Mutations in a minibinder against a Sordariomycetes MYND-type protein

The target was a MYND-type domain-containing protein from Sordariomycetes, possibly one domain of a longer chain. Its site comprised a set of strands and the neighbouring loops. All structures and binding effects described here were computed, not measured.

Target sequence: MSKPLPDFSNIELFPSFAIIPELAHDAPVVEAAAPKWHLLAQVKDNMTINKPTLVLNDRDDSPFALVFEGLDRDALDLKGLGFRKGCTAVIPNAIRVKPAKEGQRGFVRIEKGQDQSVKAVPGPLARVLEVAGKVKGDMCETCSGQGEGTLKSCTGCGRVGYCSKECQVKGWSEGGHKTDCKILKALNEIFN

Starting 64-residue binder: GIVEELKERAKKVLEKYPNAPEERKKDFEESIKKLEAALGGDEKEVKQLISDARKAIELIKFLN

Predicted starting complex, target first:
Amino acid sequence: MSKPLPDFSNIELFPSFAIIPELAHDAPVVEAAAPKWHLLAQVKDNMTINKPTLVLNDRDDSPFALVFEGLDRDALDLKGLGFRKGCTAVIPNAIRVKPAKEGQRGFVRIEKGQDQSVKAVPGPLARVLEVAGKVKGDMCETCSGQGEGTLKSCTGCGRVGYCSKECQVKGWSEGGHKTDCKILKALNEIFN
Amino acid sequence: GIVEELKERAKKVLEKYPNAPEERKKDFEESIKKLEAALGGDEKEVKQLISDARKAIELIKFLN
């Protein structure tokens, strides 16, 4: 039985870009051993010129740049790592760097050596938030039949159940679970 | 052509954002210089250099 994913509506654990802590110009970046919060954002564009750089929108449609410091443009295969337009980035312990000049937008900086902590989910942020609450219950995902007998879990994500193989096939091919399963698998890997 | 269009767009963006970081201005200038030298040559290289110049302009707008 899959454990619940985190409550993505908890703004202390999943703050928006406006709410995340800000790095003062003279304060060092503090590395945490475990993530205490995550910034969730949809990848809008790859804006790499000289350093790997993404432009993203958070859940409030606030745009920001994610800059991977200390790396040349070819040091990260951002597309191969899953940071494609329309996918979701999960940024642990994100900190907004205060801009050097007033009136400039801040950005999120990933220090050299920390690039692997940023994870991709293969789906748009709105869908990620919508499906994240799925826990296998006592109702078939396809037909909503309540169990006579035990529902069979999806072996890929473990987060939906089916009363029969026919419902499983239908949910996969017609009900949209083929796509959602990939999202849920990625979320399981990131948060379990 | 495309070089003159990109230069005009960058001029307008820099007028709106006069405090743009020098790194972003340098990225644009380098991309344009390379594009001018590459025009009439390899199509993939020209497309990449146009993309880099556009990205530099957009980052000026986005990052200020």
């Amino acid at each position: 039985m899959s454990k619940p994913l985190p409550d993505f509506s908890n703004i202390e654990l999943f703050p928006s870009f406006a709410i995340i802590p800000e790095l003062a110009h003279d304060a060092p970046v503090v590395e945490a051993a475990a993530p205490k919060w995550h910034l969730l954002a949809q990848v809008k564009d790859n804006m790499t010129i000289n350093k790997p750089t993404l432009v993203l929108n958070d859940r409030d449609d606030s745009p920001f740049a994610l800059v991977f410091e200390g790396l040349d443009r070819d040091a990260l295969d951002l597309k191969g790592l899953g940071f494609r337009k329309g996918c979701t980035a999960v940024i642990p312990n994100a900190i907004r760097v205060k801009p050097a000049k007033e009136g400039q937008r801040g950005f999120v900086r990933i220090e050299k050596g920390q690039d692997q902590s940023v994870k991709a989910v293969p789906g748009p942020l709105a869908r990620v938030l919508e499906v994240a609450g799925k826990v296998k219950g006592d109702m078939c995902e396809t037909c909503s039949g309540q169990g006579e007998g035990t529902l069979k879990s999806c072996t890929g994500c473990g987060r939906v159940g089916y009363c029969s193989k026919e419902c499983q096939v239908k949910g996969w091919s017609e009900g949209g679970h083929k796509t959602d399963c990939k999202i849920l698998k990625a979320l399981n890997e990131i948060f379990n | 052509g495309i070089v003159e269009e990109l230069k005009e767009r960058a001029k307008k963006v820099l007028e709106k954002y006069p405090n743009a970081p020098e790194e972003r201005k340098k990225d644009f200038e380098e991309s344009i210089k390379k594009l001018e030298a590459a025009l009439g040559g390899d199509e993939k290289e020209v497309k990449q250099l146009i993309s880099d110049a556009r990205k530099a302009i957009e980052l000026i707008k986005f990052l200020n």

Initially, the binder's third helix lay against target Met47, Ile49, Val55 and Pro63 to Ala65, with a salt bridge from binder Asp52 to target Arg73. Each design was made from, and compared with, the best sequence so far, called the template. All mutations were in the binder.

With p.Asp52Asn, p.Glu58Leu and p.Leu59Ile, the template was predicted to remain by far the better binder. The design could not be placed reliably on the target. In the template, Asp52 paired with target Arg73, while Glu58 and Leu59 lay against target Met47. Losing the charge at 52 or reshaping the surface around the methionine could each have been responsible.

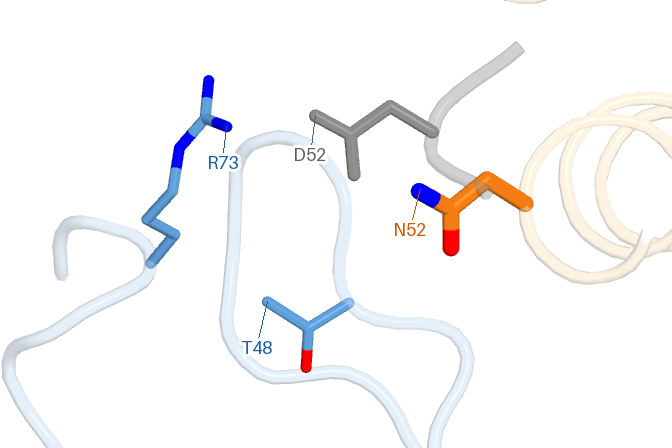
Close-up of p.Asp52Asn near target Thr48 and Arg73, with the old side chain gray, the new one orange and target residues blue. Dashes in these pictures mark polar contacts in a single prediction; the text counts only contacts that most of the models share.

The computed verdict on p.Glu23Val with p.Leu63Phe was strongly beneficial. Binder Leu63 had touched target Ala65, whereas the larger phenylalanine also reached target Arg105 and Phe107, and its backbone hydrogen-bonded to that of Arg105. Val23 gave up a salt bridge to target Lys51 and made no stable contact. Broader packing at 63 was a plausible but unisolated cause of the gain. This design became the template.

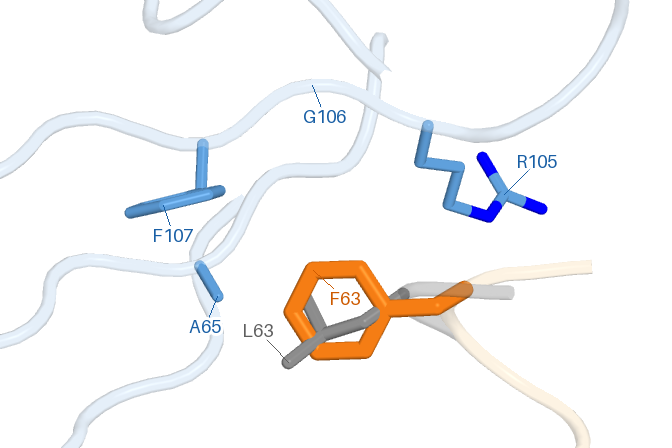
Close-up of p.Leu63Phe with target Ala65, Arg105, Gly106 and Phe107.

After p.Asp52Glu and p.Leu59Phe, binding was expected to be much poorer. No dependable binding mode emerged. Glutamate kept the charge that had paired with target Arg73 but lengthened the side chain, and the ring at 59 may have been too bulky for the space beside target Met47.

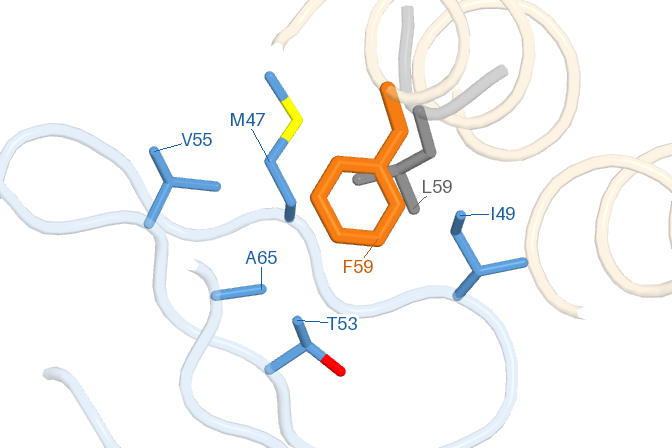
Close-up of p.Leu59Phe with target Met47, Ile49, Val55 and Ala65.

The template was predicted to outperform a design carrying p.Gln48Met and p.Asp52Ser. Binder residue 48 only grazed target Arg73 in either form. Ser52 replaced the salt bridge to that arginine with a hydrogen bond and no longer packed against target Ile49, and binder Lys55 lost its hydrogen bond to the target Thr48 backbone. A short, neutral side chain appeared to be an incomplete substitute for aspartate.

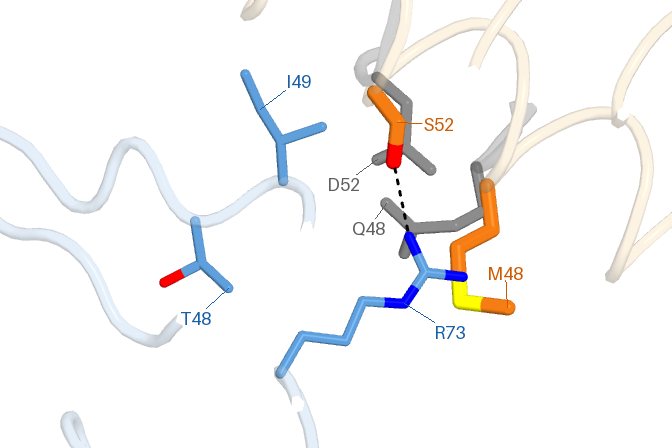
Close-up of p.Asp52Ser and p.Gln48Met with target Thr48, Ile49 and Arg73.

Modelling judged p.Arg24Phe with p.Ala56Tyr beneficial. Binder Arg24 had made no lasting contact, but Phe24 settled against the nonpolar target residues Ala65 and Val67. Where Ala56 had hardly reached target Ile49, Tyr56 packed against it and hydrogen-bonded to target Asn50, a combination suited to a ring bearing a hydroxyl.

The binder also shifted. Its Asn19 traded a backbone hydrogen bond to target Gln104 for one to Arg105, its Pro21 met target Phe107, and its Glu22 bonded to target Gln104. Binder Phe62 lost its contacts with target Ala65 and Arg105. Both mutations were carried forward, and their contributions could not be separated.

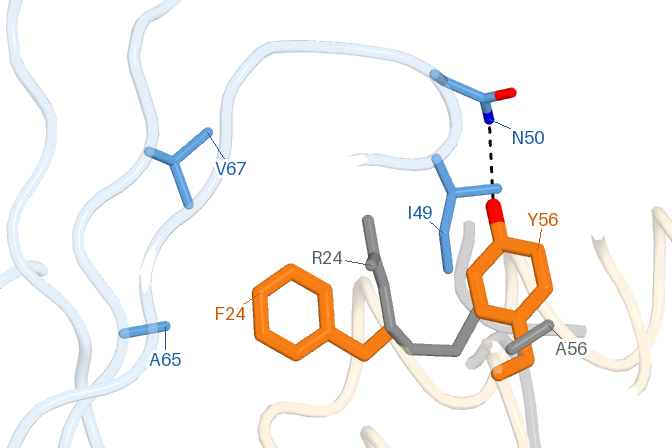
Close-up of p.Arg24Phe and p.Ala56Tyr with target Ile49, Asn50, Ala65 and Val67.

With p.Lys25Arg and p.Tyr56Met, predicted binding was poorer. Binder residue 25 stayed at the fringe of target Gln104. Met56 preserved the packing against target Ile49 but not the hydrogen bond to Asn50. That loss was the likelier explanation, and an added backbone bond from binder Glu22 to target Gln104 apparently did not offset it.

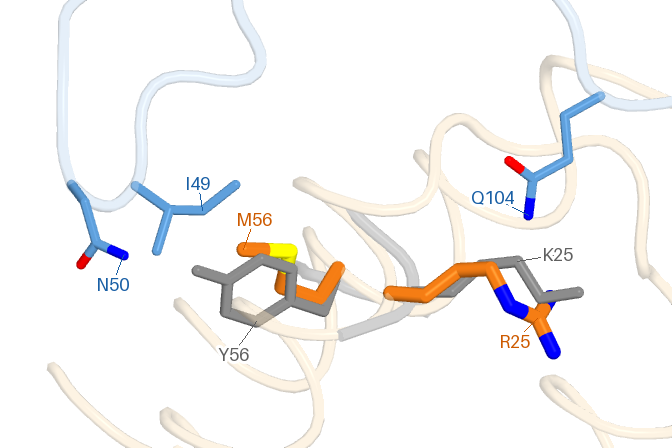
Close-up of p.Tyr56Met and p.Lys25Arg with target Ile49, Asn50 and Gln104.

Against p.Gln48Ile, p.Asp52Glu and p.Phe63Tyr, the template was computed to be much the stronger binder. Ile48 remained marginal, and Glu52 retained the salt bridge to target Arg73. Tyr63 kept its packing and added hydrogen bonds to the backbone of target Ala65 and Gly106. Other contacts appeared along the binder's second helix and the preceding loop, but binder Lys55 lost its packing on target Ile49, as did Leu59 on target Met47. Those losses may have mattered, although the contacts did not readily explain so large a decline.

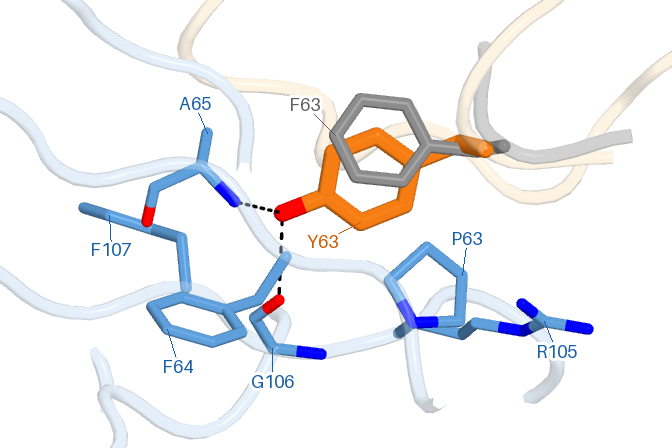
Close-up of p.Phe63Tyr with target Phe64, Ala65, Arg105 and Gly106.

The combination of p.Pro18Met, p.Tyr56Leu and p.Phe62Leu was predicted to be highly detrimental. Its position on the target was unresolved. Binder Phe62 had covered target Lys44, Val55, Leu56 and Pro63, a span that leucine might not fill, and Leu56 in the binder had no hydroxyl to offer target Asn50. Replacing Pro18, which only brushed target Gln104, may also have loosened the binder's loop.

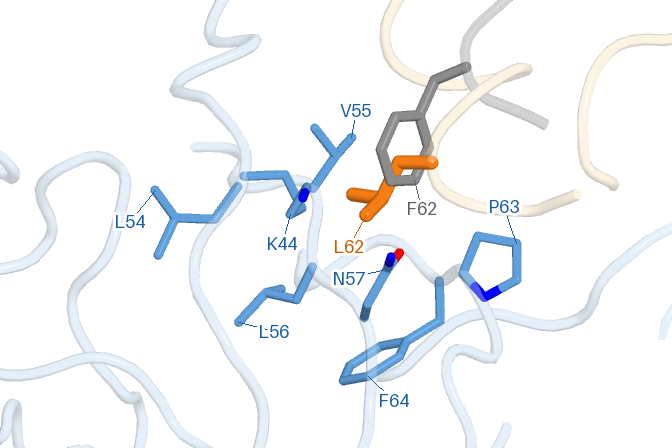
Close-up of p.Phe62Leu, laid onto the template's pose, with target Lys44, Val55, Leu56 and Pro63.

Following p.Leu59Phe and p.Phe63Glu, modelled binding was far weaker. Again, no reliable complex was obtained. Binder Phe63 had packed against target Phe64, Ala65 and Arg105, and glutamate would have put a charge into this partly nonpolar patch. The ring at 59 repeated the possible crowding beside target Met47.

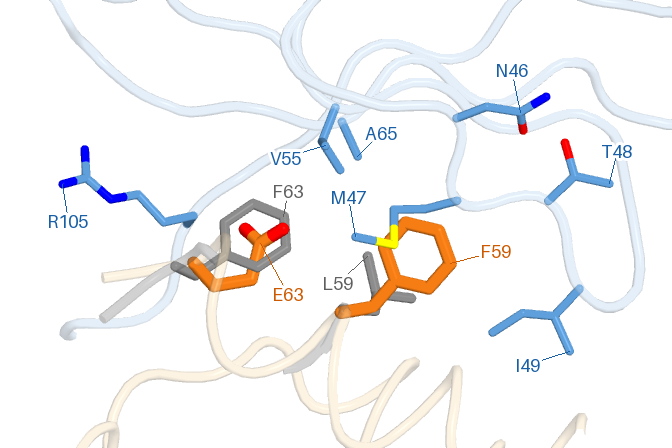
Close-up of p.Phe63Glu and p.Leu59Phe, laid onto the template's pose, with target Met47, Ile49, Ala65 and Arg105.

A design with p.Pro18Asn and p.Ala20Ser was predicted to fall far short of the template. It had no well-defined placement. Both original residues had made only glancing contact with target Gln104, so direct contacts did not account for the result. The pair may instead have shaped the binder loop that presented Asn19 to target Arg105.

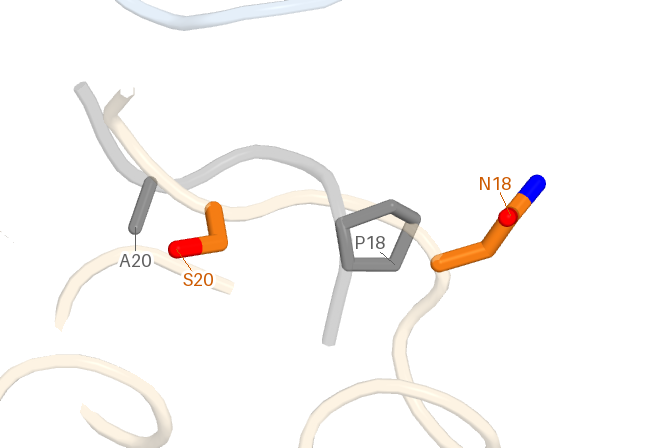
Close-up of p.Pro18Asn and p.Ala20Ser, laid onto the template's pose, with no target residue near enough to be drawn.

For p.Glu22Asp with p.Asn64Ser, the computed effect was strongly detrimental. Asp22 still touched target Ala100 and hydrogen-bonded to Gln104, but the salt bridge to target Lys101 disappeared. Ser64 lost only a faint contact with target Arg105. This suggested that the acid at 22 needed the reach of glutamate.

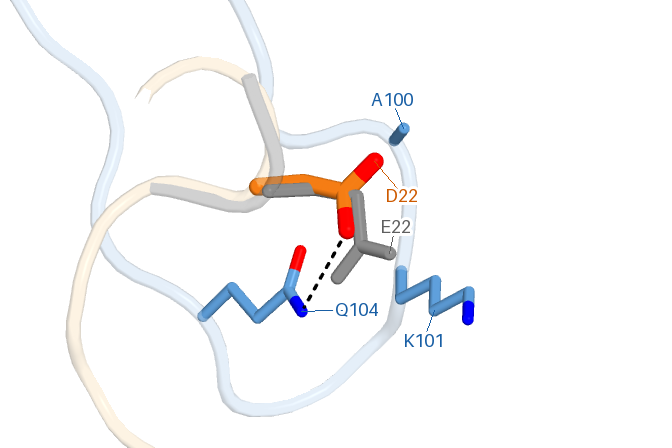
Close-up of p.Glu22Asp with target Ala100, Lys101 and Gln104.

With p.Asn19Arg, p.Glu30Lys and p.Phe63Leu, binding was expected to be better. Arg19 kept the backbone hydrogen bond to target Arg105, despite bringing two positive charges close together. Binder residue 30 had no stable target contact in either form. The restored Leu63 packed against target Phe64 and Ala65 and exchanged packing on Arg105 for a backbone hydrogen bond, while binder Asn64 gained another to the same arginine. These bonds may have secured the binder's C-terminus, though no single mutation could be credited. All three entered the template.

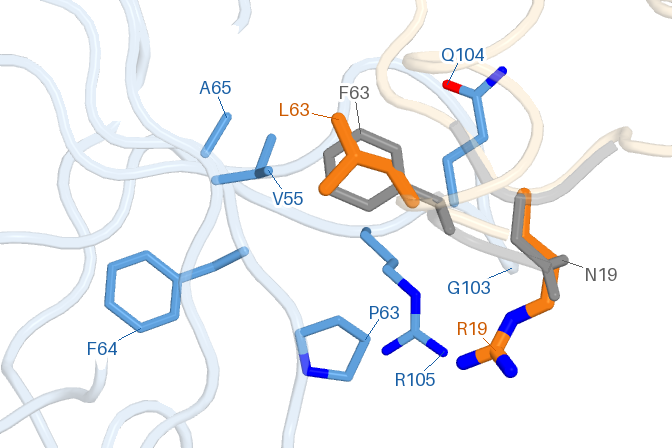
Close-up of p.Phe63Leu and p.Asn19Arg with target Phe64, Ala65, Gln104 and Arg105.

The template was predicted to bind far better than a design with p.Ala20Leu and p.Asp52Lys. The model found no convincing arrangement for this variant. Lysine would have turned the attraction to target Arg73 into repulsion, and leucine added bulk to the binder loop beside target Gln104.

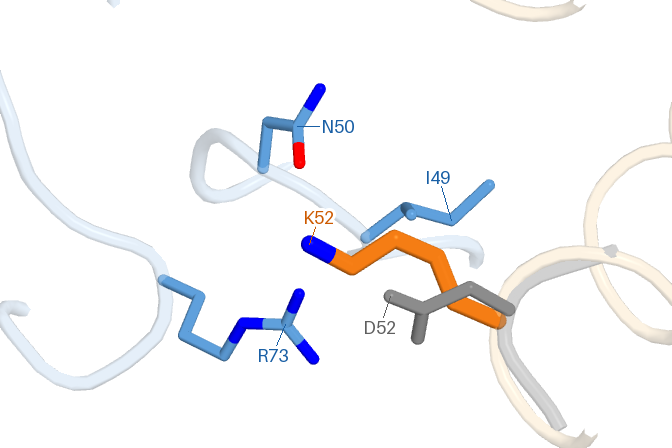
Close-up of p.Asp52Lys, laid onto the template's pose, with target Ile49, Asn50 and Arg73.

Together, p.Pro18Leu, p.Glu22Leu and p.Leu63Tyr were modelled as severely detrimental. The binding mode was uncertain. Leucine at 22 could reproduce neither the salt bridge to target Lys101 nor the side-chain hydrogen bond to Gln104. The design also removed the loop proline and placed a larger, more polar residue against target Phe64 and Ala65, so several causes were possible.

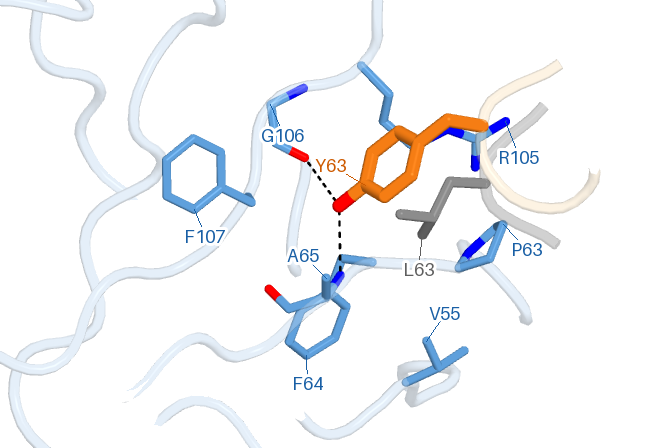
Close-up of p.Leu63Tyr with target Phe64, Ala65, Arg105 and Phe107.

After p.Arg19Tyr and p.Glu58Trp, predicted binding was poorer. Tyr19 kept the backbone bond to target Arg105 and added packing on Gly103, while Trp58 extended its packing from target Met47 to Val55. Like-charge pairings with target Arg105 and Asp45 were both removed. Binder Pro18 and Leu63 also gained contacts, but Pro21 lost its packing on target Phe107. These mostly favorable-looking changes left the decline unexplained.

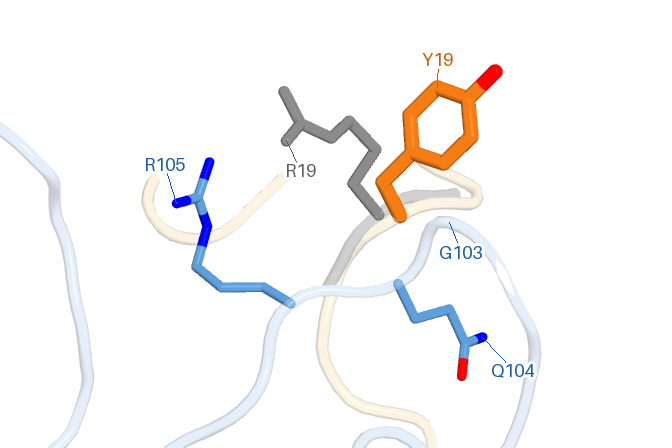
Close-up of p.Arg19Tyr with target Gly103, Gln104 and Arg105.

The best design overall carried p.Asn19Arg, p.Glu23Val, p.Arg24Phe, p.Glu30Lys and p.Ala56Tyr, with position 63 back at leucine. It was predicted to bind far better than the starting sequence, through a confidently modelled interface in which Val23 now packed against target Phe107.

Final binder sequence: GIVEELKERAKKVLEKYPRAPEVFKKDFEKSIKKLEAALGGDEKEVKQLISDARKYIELIKFLN

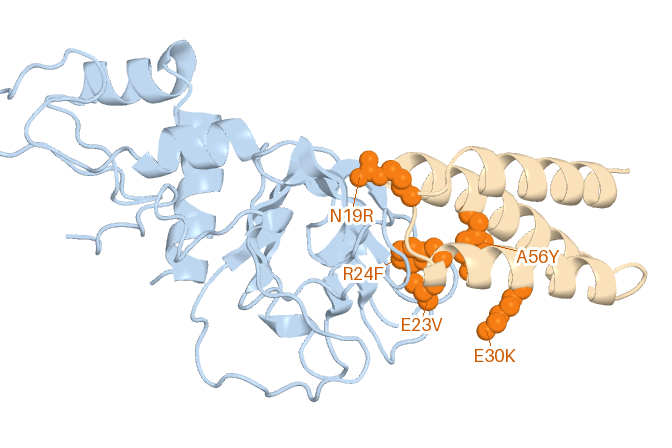
The final complex, with the target pale blue, the binder pale orange and side chains that differ from the start shown as orange spheres.

Although no mutation was tested alone, the predictions favored a mostly nonpolar binder face held by specific polar contacts. Packing came from Leu59 against target Met47, Phe62 against target Val55 and Pro63, Phe24 against target Ala65 and Val67, and leucine or phenylalanine at 63 against target Ala65. Polar anchors were a short acid at 52 for target Arg73, a longer one at 22 for target Lys101, Tyr56 for target Asn50 and Lys55 for the target Thr48 backbone. Backbone bonds from binder residues 19, 63 and 64 held target Arg105.

The predictions disfavored designs that replaced Pro18, Ala20, Glu22, Asp52, Tyr56, Leu59 or Phe62, even conservatively, or that put tyrosine or glutamate at 63. Extra contacts and relief of like charges were not sufficient to improve modelled binding.